# Design review: a minibinder for an Enterobacterales tyrosine-protein phosphatase

Target phosphatase sequence: MNIIFERLNNYEILLKWDNPDKKITIIDILSVAVSGAILDNRIAETTRDRYIIRHDTFSKPTYRLTCGHQTSIVSERVLPLEGANNFRDAGGYETENGMMVRWGKLYRSDHLHRLTNNDFLYLAPLGIRTIIDYRTAEEIARQPNHLWTEDVKCVCLTPNASSAELAATTSGDAEKVDLLLRLATRAESGVIINSAGKIMEDQYREFIHHPDSVKAFRNMLLLLAQTGEWAVNQHCRGGKDRTGFGIALVHLALGVKKEFIYQDYMLTNQLRAERNRRRMLQYREQTKNEDVLGFLSSMMETRHSYLDASLDEIEKQYGGVERYIYDGLKIMPPTIEKLKARFLSNKKVSPFK

Starting minibinder, 94 residues: MTREEADEKVRRLAALAYKGGSDEEIEEAVAKVLAEVSKEDVARALKKQIDEGDEDVEDVMRAVKKLRGVDLTYGEVLERVREGEDLYEILFLS

Here is the predicted structure of the unmutated complex.
């Protein structure tokens, strides 16, 4: 069943679904009490194809809709935060064997430097007790996370991303453009300034075989495979590259259908589109050089070809994901079974177990 | 108003730009903050964001400069701040 989840404001959710035959749809809310117990309460029975649900708190609801013989579980994908634009639930995707990644257990985000007190109201009850931070010590020192509690354990795991960050050290748009114009005119610079995205594709290949990246992603999977029911968030600066590959790797290990892995990876473009458009307008005020502008755009986008570079490298070096995890990351099959036990559920059961 | 409360109001301006807010939305939000928060606290909070390397503070600064009639580019403001000039004086004293 395809369900559209739309937040109207802090307290109201609109659900829309296909119901051309006007069958009775049962709407239940699934929640986790402070104690950790799962609650299942009937909200409505309706023959409509849409329903507005009012809540007393600013929170992330999870619903089960039953219509005829179909049951679907839906929750809030993109978290409605003031201080983050790429914070989302990485659950709710189907695996090849018909399981589902649990809602509310695995999150991904941009950096948390700008979280507000209103964001804390939404985030505090989610049960996030661990944050994996892919950023460098320098990035963290300049923009430390602003968190809703001191009880969250922050773990720094730093994959290599140095080649893509070189131009980002400038103080403003004009300096960045000027640097790239100089690099574009130097025959011996070794840096190709165009829209092709080769520097990003090379970074995604390096995620597979660079020792720092192997160590970071191995330790990320080991951390997630620990026995526990609390949620984990992982992030970098923008939540698109280090985080984008990290989440794709978890999805691969869980057996998520490849189409949904790419769908989740590419969602960053939609969520950052307005910011990226604004940044490109500023760069266009600084230069008319389309190769420089194309290079800047390629650095801000997610592209199917960037994730392809990682997956193609896995295939080339190891022959497949299972061999990459076993031989490349040195992760044994029982560890992957723990990961699956923690993050997968049947589509018809609670997303929290 | 505490310093922490002022800092949050000013931080929300860069967060609006980071989420892709329009120039008009940012200008309106800046005008509201300038009405509620002292100019000294606004300048201090903006300076902190500049020192942290916040990329989206440039958009906030553009709105502040427009509302205050400051005829300096962002790069010129940064250069004067690096040379020791007070951001409050640059933005709010004519």
């Amino acid at each position: 069943m395809n369900i559209i989840f739309e937040r109207l404001n802090n307290y109201e959710i609109l659900l829309k679904w296909d119901n051309p035959d006007k069958k009775i749809t049962i709407i239940d809310i699934l929640s986790v009490a402070v104690s950790g117990a799962i609650l299942d309460n009937r909200i409505a029975e309706t023959t409509r194809d849409r329903y507005i649900i009012r809540h007393d708190t600013f929170s992330k609801p999870t619903y089960r809709l039953t219509c005829g013989h179909q049951t679907s579980i839906v929750s809030e994908r993109v978290l409605p935060l003031e201080g983050a634009n790429n914070f989302r639930d990485a659950g709710g995707y189907e695996t090849e064997n018909g399981m589902m990644v649990r809602w509310g257990k695995l999150y991904r985000s941009d950096h948390l430097h700008r979280l507000t007190n209103n964001d804390f109201l939404y985030l505090a009850p989610l049960g996030i007790r661990t944050i994996i931070d892919y950023r460098t010590a320098e990035e963290i020192a300049r923009q430390p996370n602003h968190l809703w509690t001191e009880d969250v354990k922050c773990v720094c795991l730093t994959p290599n991303a140095s080649s893509a960050e070189l131009a980002a050290t400038t103080s403003g748009d004009a300096e960045k453009v000027d640097l790239l114009l100089r690099l574009a005119t130097r025959a011996e610079s070794g840096v190709i300034i165009n829209s092709a995205g080769k520097i990003m594709e090379d970074q995604y290949r390096e995620f597979i075989h660079h020792p720092d990246s192997v160590k970071a992603f191995r330790n990320m999977l080991l951390l997630l495979a620990q026995t526990g029911e609390w949620a984990v968030n992982q992030h970098c600066r923008g939540g698109k590259d280090r985080t984008g590959f990290g989440i794709a790797l978890v999805h691969l290990a869980l057996g998520v259908k490849k189409e949904f892995i790419y769908q989740d990876y590419m969602l960053t473009n939609q969520l950052r589109a307005e910011r990226n458009r604004r940044r490109m307008l500023q760069y266009r005020e600084q230069t008319k050089n389309e190769d420089v502008l194309g290079f800047l755009s390629s650095m801000m986008e997610t592209r199917h070809s960037y994730l392809d570079a990682s997956l193609d490298e896995i295939e080339k070096q190891y022959g497949g994901v299972e061999r990459y995890i076993y031989d490349g990351l040195k992760i044994m099959p029982p560890t992957i079974e723990k990961l699956k036990a923690r993050f997968l559920s049947n589509k018809k059961v609670s997303p929290f177990k | 108003m505490t310093r922490e409360e002022a800092d949050e109001k000013v931080r929300r301006l860069a967060a609006l730009a980071y989420k892709g807010g329009s120039d008009e939305e940012i200008e309106e939000a800046v005008a509201k903050v300038l009405a509620e928060v002292s100019k000294e606290d606004v300048a201090r909070a903006l300076k902190k964001q500049i020192d942290e390397g916040d990329e989206d503070v440039e958009d906030v600064m553009r709105a502040v400069k427009k509302l205050r009639g400051v005829d300096l580019t962002y790069g010129e403001v940064l250069e004067r701040v690096r040379e020791g000039e007070d951001l409050y004086e640059i933005l709010f004293l004519s």

The site on the target was rich in arginine. Loops carrying Leu81 to Asn85 and Asp110 to Thr116 met the binder's first helix, while a helical stretch bearing Arg275, Arg278 and Arg279 faced several acidic binder residues. The binder's Tyr18 reached between these regions, hydrogen bonding to target Asp110 and Arg272. All structures and binding effects described here were computed, not measured.

## Candidate 1: E8D

Binder Glu8, in the first helix, rested against target Thr116 and hydrogen bonded to the backbone of Asn117. The predicted binding outlook for E8D was positive, and the edit was carried forward.

Asp8 kept the hydrogen bond and lay against Asn117 itself, while binder Arg11 gained a hydrogen bond to target His146. The shorter side chain may have held the same bond with less flexibility and let the helix settle better.

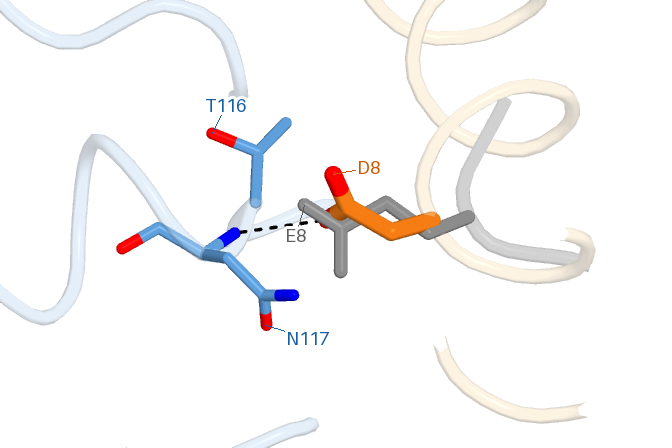
E8D beside target Thr116 and Asn117, with the old side chain in gray, the new one in orange and target residues in blue. Only one of the repeated predictions is pictured each time, with dashes for its possible hydrogen bonds; only those that persist from model to model count as bonds in the text.

## Candidate 2: R12E and D59T

Binder Arg12, in the first helix, formed a salt bridge with target Glu82 and touched Thr116. Binder Asp59, in the fourth helix, paired with target Arg278 and Arg279 and hydrogen bonded to Gln282. Predicted affinity after R12E and D59T was greatly reduced relative to the best design so far, and neither was kept.

Glu12 put a negative charge beside Glu82, and Thr59 kept the Gln282 bond but lost the salt bridges. Binder Asp8 also lost its hold on target Asn117. Charge repulsion was a plausible cause, although the two edits were not separated.

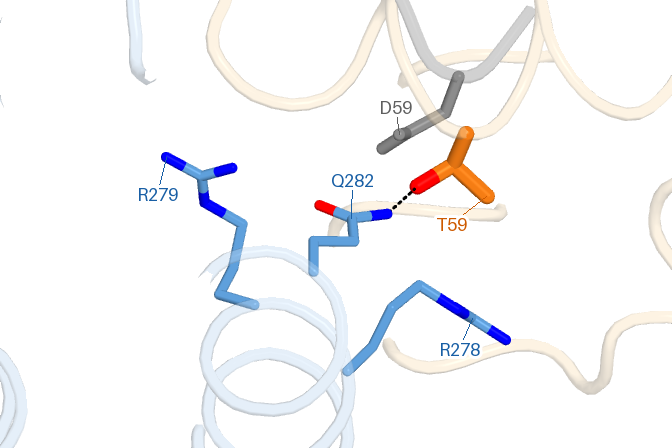
D59T with target Arg278, Arg279 and Gln282.

## Candidate 3: R12M

This edit replaced only binder Arg12, the partner of target Glu82 and Thr116. The R12M change was predicted to hurt binding, so arginine stayed.

Met12 preserved the Thr116 contact but could not pair with Glu82. The hydrogen bonds from binder Asp8 and Arg11 to the target also disappeared. This suggested that a long side chain was not enough and that the positive charge helped anchor the helix.

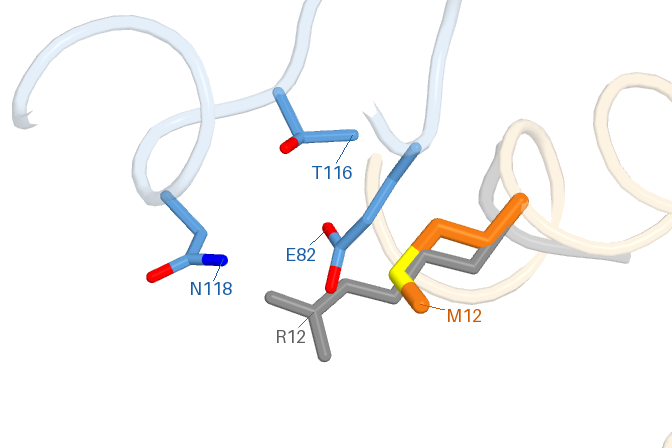
R12M with target Glu82, Thr116 and Asn118.

## Candidate 4: D8E and K19N

Binder Asp8 hydrogen bonded to the backbone of target Asn117. Further along the first helix, Lys19 bonded to the backbone of target Leu81 and lay against Glu82. The expectation from modelling was that D8E with K19N weakened binding greatly, and both were dropped.

Glu8 only grazed the target, and binder Arg11 lost target His146, undoing the earlier gain. The shorter Asn19 bonded to the backbone of Glu82 instead of Leu81. Either edit, or both, could have driven the loss.

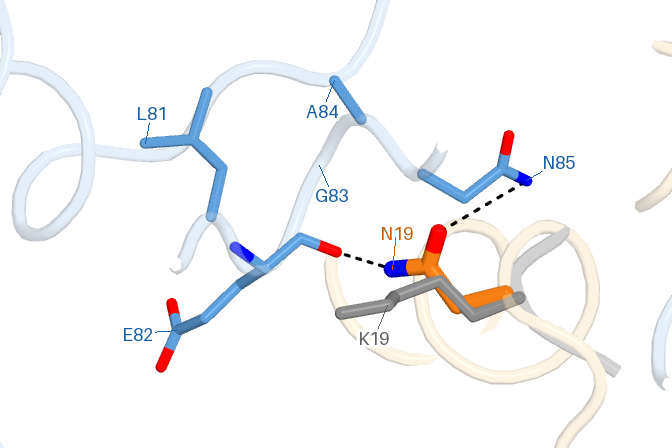
K19N with the target residues from Leu81 to Asn85.

## Candidate 5: G20D and R62N

Binder Gly20, in the loop after the first helix, lightly brushed target Glu274, Arg275 and Arg278. Binder Arg62, in the fourth helix, sat near the like charge of Arg278. For G20D with R62N, the predicted outcome was a large loss of affinity, and the pair was set aside.

Asp20 pressed against the acidic Glu274, Asn62 made no lasting contact, and binder Asp23 lost its salt bridge to Arg278. Placing an acid next to Glu274 may have outweighed any relief from removing Arg62, but this candidate could not apportion the effect.

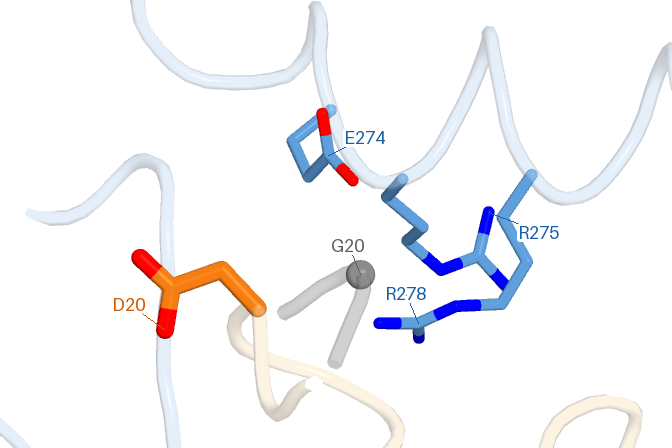
G20D with target Glu274, Arg275 and Arg278.

## Candidate 6: G53K

Binder Gly53, in the loop between the third and fourth helices, made only glancing contact with target Gln143. The computed binding outlook for G53K was favorable, and it joined E8D in the best design so far.

Lys53 lay against target Arg142, while binder Tyr18 lost its contacts with target Asn85. The lysine's long hydrocarbon stem may have added enough packing to offset the like charges, though the contacts did not fully explain the gain.

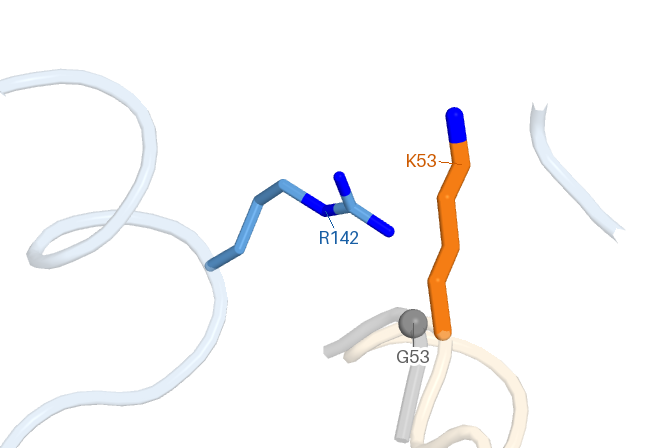
G53K with target Arg142.

## Candidate 7: E55Q and D59E

Binder Glu55, in the same loop, formed salt bridges with target Arg237, Arg275 and Arg279. Binder Asp59 paired with target Arg278 and hydrogen bonded to Gln282. Modelled affinity after E55Q and D59E was about unchanged, and neither was adopted.

Gln55 made only faint contacts, and Glu59 kept just the Gln282 bond. Losing these salt bridges apparently cost little, perhaps because surface ion pairs gain little over their interactions with water.

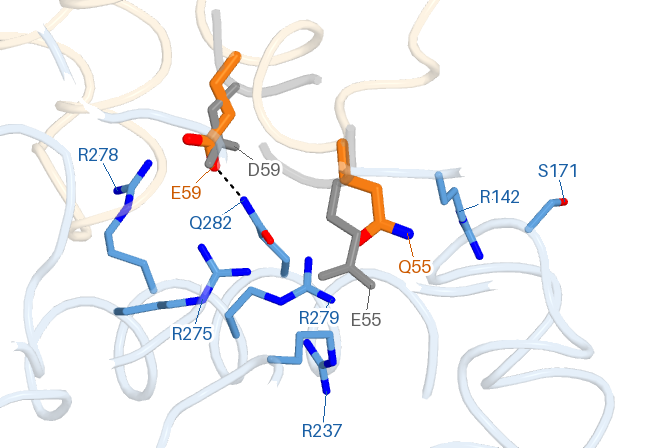
E55Q and D59E with target residues including Arg237, Arg275, Arg278, Arg279 and Gln282.

## Candidate 8: R11Y and K19R

Binder Arg11, in the first helix, leaned on target Arg114 and hydrogen bonded to His146. Binder Lys19 held the backbone of target Leu81 and touched Glu82 and Asn85. Together, R11Y and K19R were predicted to hurt binding badly and were not kept.

Tyr11 bonded to the backbone of target His113 and Arg114 in place of His146, and binder Asp8 lost its bond to target Asn117. Arg19, like Asn19 before it, switched from the Leu81 backbone to that of Glu82. The new hydrogen bonds seemed poor substitutes, although neither edit was tested alone.

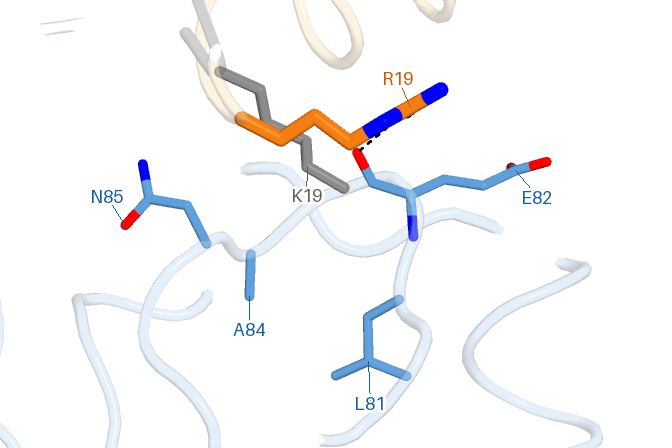
K19R with target Leu81, Glu82, Ala84 and Asn85.

## Candidate 9: K19Q and D59T

These edits replaced binder Lys19, bonded to the target's Leu81 backbone, and binder Asp59, the partner of target Arg278 and Gln282. K19Q with D59T was expected to leave binding about the same, so the best design so far stood.

Gln19 kept the Leu81 bond and added others to the backbone of target Glu82 and Ala84, while Thr59 retained Gln282. Unless the edits offset each other, reaching Leu81 mattered more than carrying a positive charge. The apparent tolerance of Thr59 also pointed to R12E as the likelier problem in candidate 2.

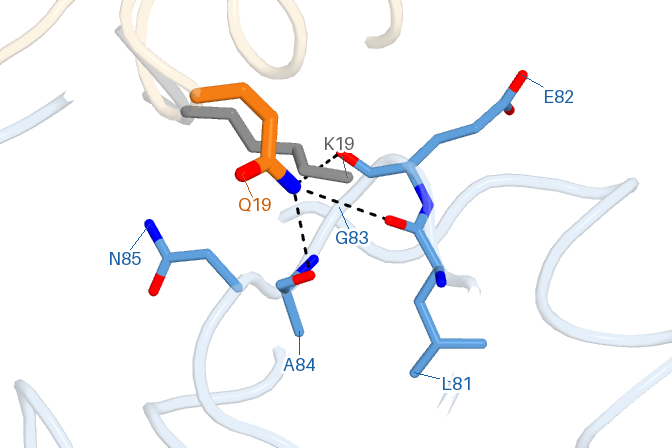
K19Q with the target residues from Leu81 to Asn85.

## Candidate 10: G21A, S22E and E52Q

In the binder's first loop, Gly21 skimmed target Arg278 and Ser22 had no stable partner. Binder Glu52, in the third helix, hydrogen bonded to target His113. The prediction for G21A, S22E and E52Q together was a gain of affinity, and all three were carried forward.

Ala21 remained at the fringe, Glu22 formed a salt bridge with target Arg277, and Gln52 moved against target Arg142. Binder Tyr18 regained contact with target Asn85, and binder Lys53 reached target Ser171. The new ion pair, the added packing or a stiffer loop could each have contributed.

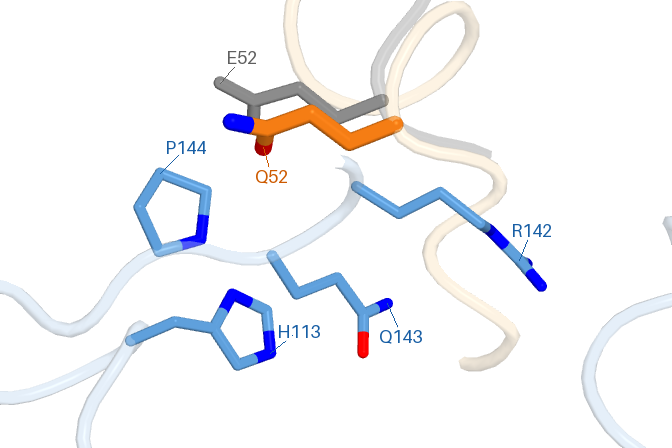
E52Q with target His113, Arg142, Gln143 and Pro144.

## Candidate 11: R12L and E22L

Binder Arg12 and Glu22 formed salt bridges with target Glu82 and Arg277, respectively. The modelled binding outlook for R12L with E22L was strongly negative, and both were discarded.

Leu12 touched Glu82 without balancing its charge, and Leu22 scarcely reached the target. As with methionine at position 12, a hydrophobic side chain probably could not replace the ion pair. The share owed to Leu22 was unknown.

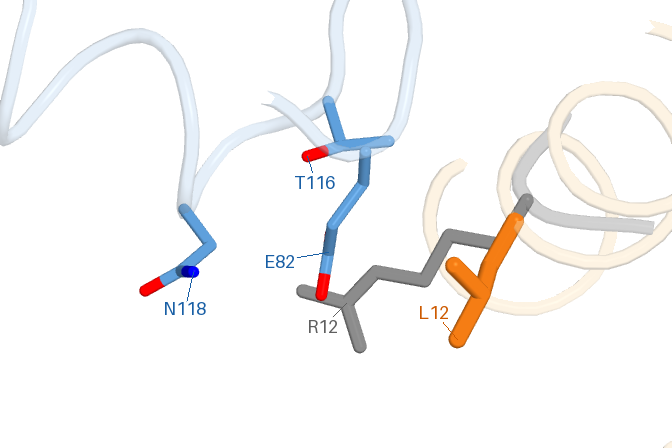
R12L with target Glu82, Thr116 and Asn118.

## Candidate 12: K19E

This edit reversed the charge of binder Lys19, which bonded to the target's Leu81 backbone and rested against Glu82 and Asn85. Computed affinity after K19E fell sharply, and lysine was retained.

Glu19 bonded to the backbone of Asn85 instead. A carboxylate cannot donate a hydrogen bond to a backbone carbonyl, and nearby Glu82 may have repelled it. This single edit supported the pattern from the paired ones: each replacement that lost Leu81 belonged to a much poorer candidate.

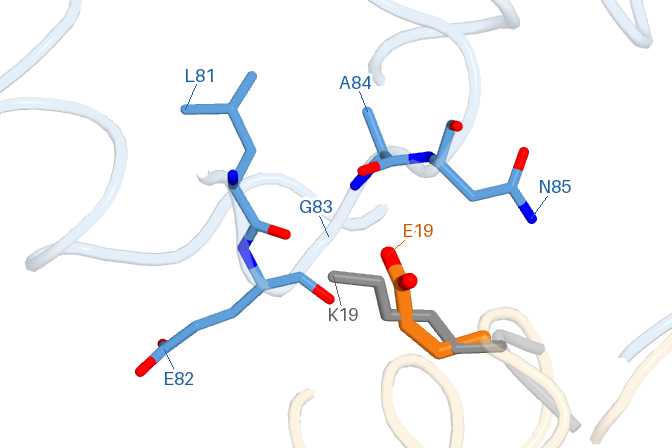
K19E with the target residues from Leu81 to Asn85.

## Candidate 13: G20D

Binder Gly20, in light contact with target Glu274, Arg275, Arg277 and Arg278, was now edited alone. The computed expectation was that G20D weakened binding severely, so glycine stayed.

Asp20 lay against Glu274 and Arg275 and hydrogen bonded to the Arg275 backbone, so added contact did not mean a better design. Repulsion from Glu274, or strain in a turn suited to glycine, was the likely cost. G20D could therefore have accounted for much of the loss in candidate 5.

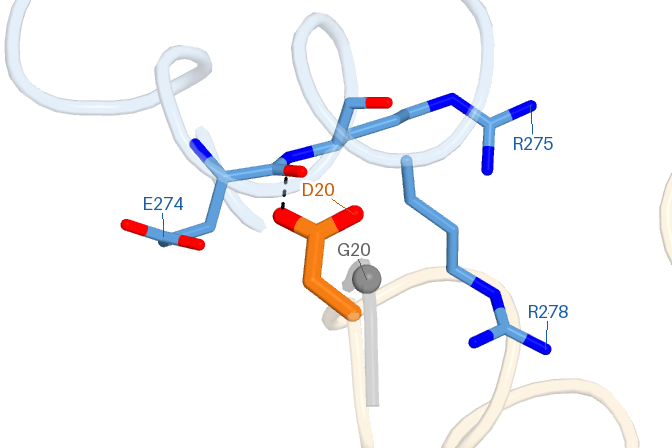
G20D beside target Glu274, Arg275 and Arg278.

## Candidate 14: D56S and V57A

At the start of the binder's fourth helix, Asp56 formed salt bridges with target Arg114 and Arg275, while its neighbor Val57 had no consistent contact with the target. For D56S with V57A, the predicted outcome was higher affinity, and both entered the best design so far.

Ser56 only brushed Arg114, Ala57 likewise found no target partner, and binder Tyr18 lost contact with Arg275. The contacts did not explain the gain. Smaller side chains may have eased crowding or repulsion within this acidic stretch of the binder.

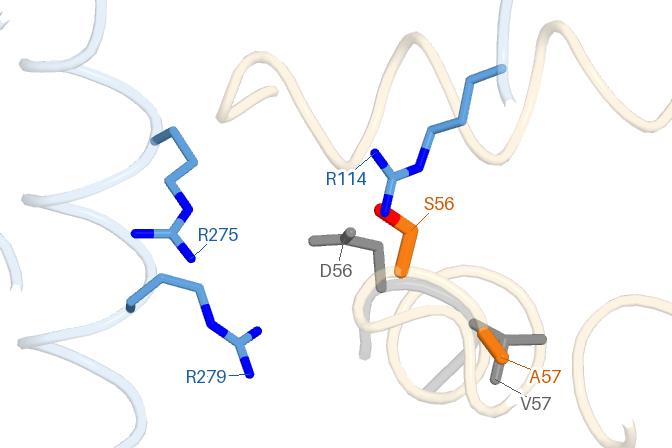
D56S and V57A with target Arg114, Arg275 and Arg279.

## Candidate 15: E22S

Binder Glu22 by now paired with both Arg277 and Arg278 of the target. The E22S change was predicted to be roughly neutral for binding, and glutamate remained.

Ser22 made only slight contact with Arg278, which gained a salt bridge to binder Asp59. That exchange may have compensated, or the Glu22 salt bridges may have been worth little.

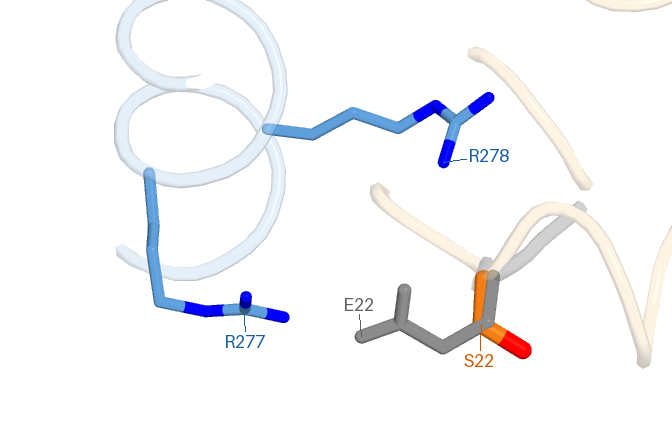
E22S with target Arg277 and Arg278.

## The resulting design

Candidate 14 was the best overall, carrying E8D, G21A, S22E, E52Q, G53K, D56S and V57A. It was predicted to bind far better than the starting design, and its interface was modelled with confidence.

Final sequence: MTREEADDKVRRLAALAYKGAEDEEIEEAVAKVLAEVSKEDVARALKKQIDQKDESAEDVMRAVKKLRGVDLTYGEVLERVREGEDLYEILFLS

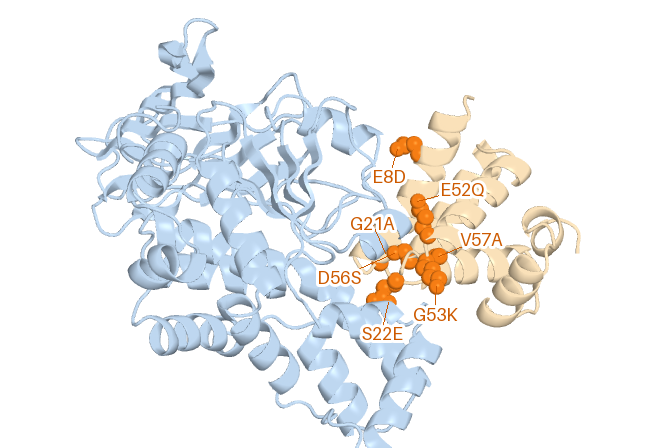
The whole final complex, with the target in pale blue, the binder in pale orange and side chains that differ from the start as orange spheres.

## What this target wants from a binder

The predictions favored a polar first helix closely matched to the target's loops. On the binder, that meant a short acid at position 8 for target Asn117, arginine at 12 for target Glu82, and a hydrogen bond donor at 19 that reached the target's Leu81 backbone, either lysine or apparently glutamine. Binder Arg11 against target His146 was retained but never varied alone. Binder Tyr18, bonded to target Asp110 and Arg272, was never edited, nor were binder Asp23 and Asp54, which paired with target Arg278 and Arg114. Their importance was inferred from contacts only.

Elsewhere on the binder, the predictions favored glycine over aspartate at 20 and lysine over glycine at 53, beside target Arg142. Ala21, Glu22 and Gln52 were favored as a group, as were the small side chains at 56 and 57. Despite the target's many arginines, candidates that gave up salt bridges at binder positions 22, 55, 56 or 59 could match or exceed the best design so far.

The predictions argued against acidic or hydrophobic residues at position 12, side chains at 19 that abandoned target Leu81, and aspartate at 20 beside target Glu274.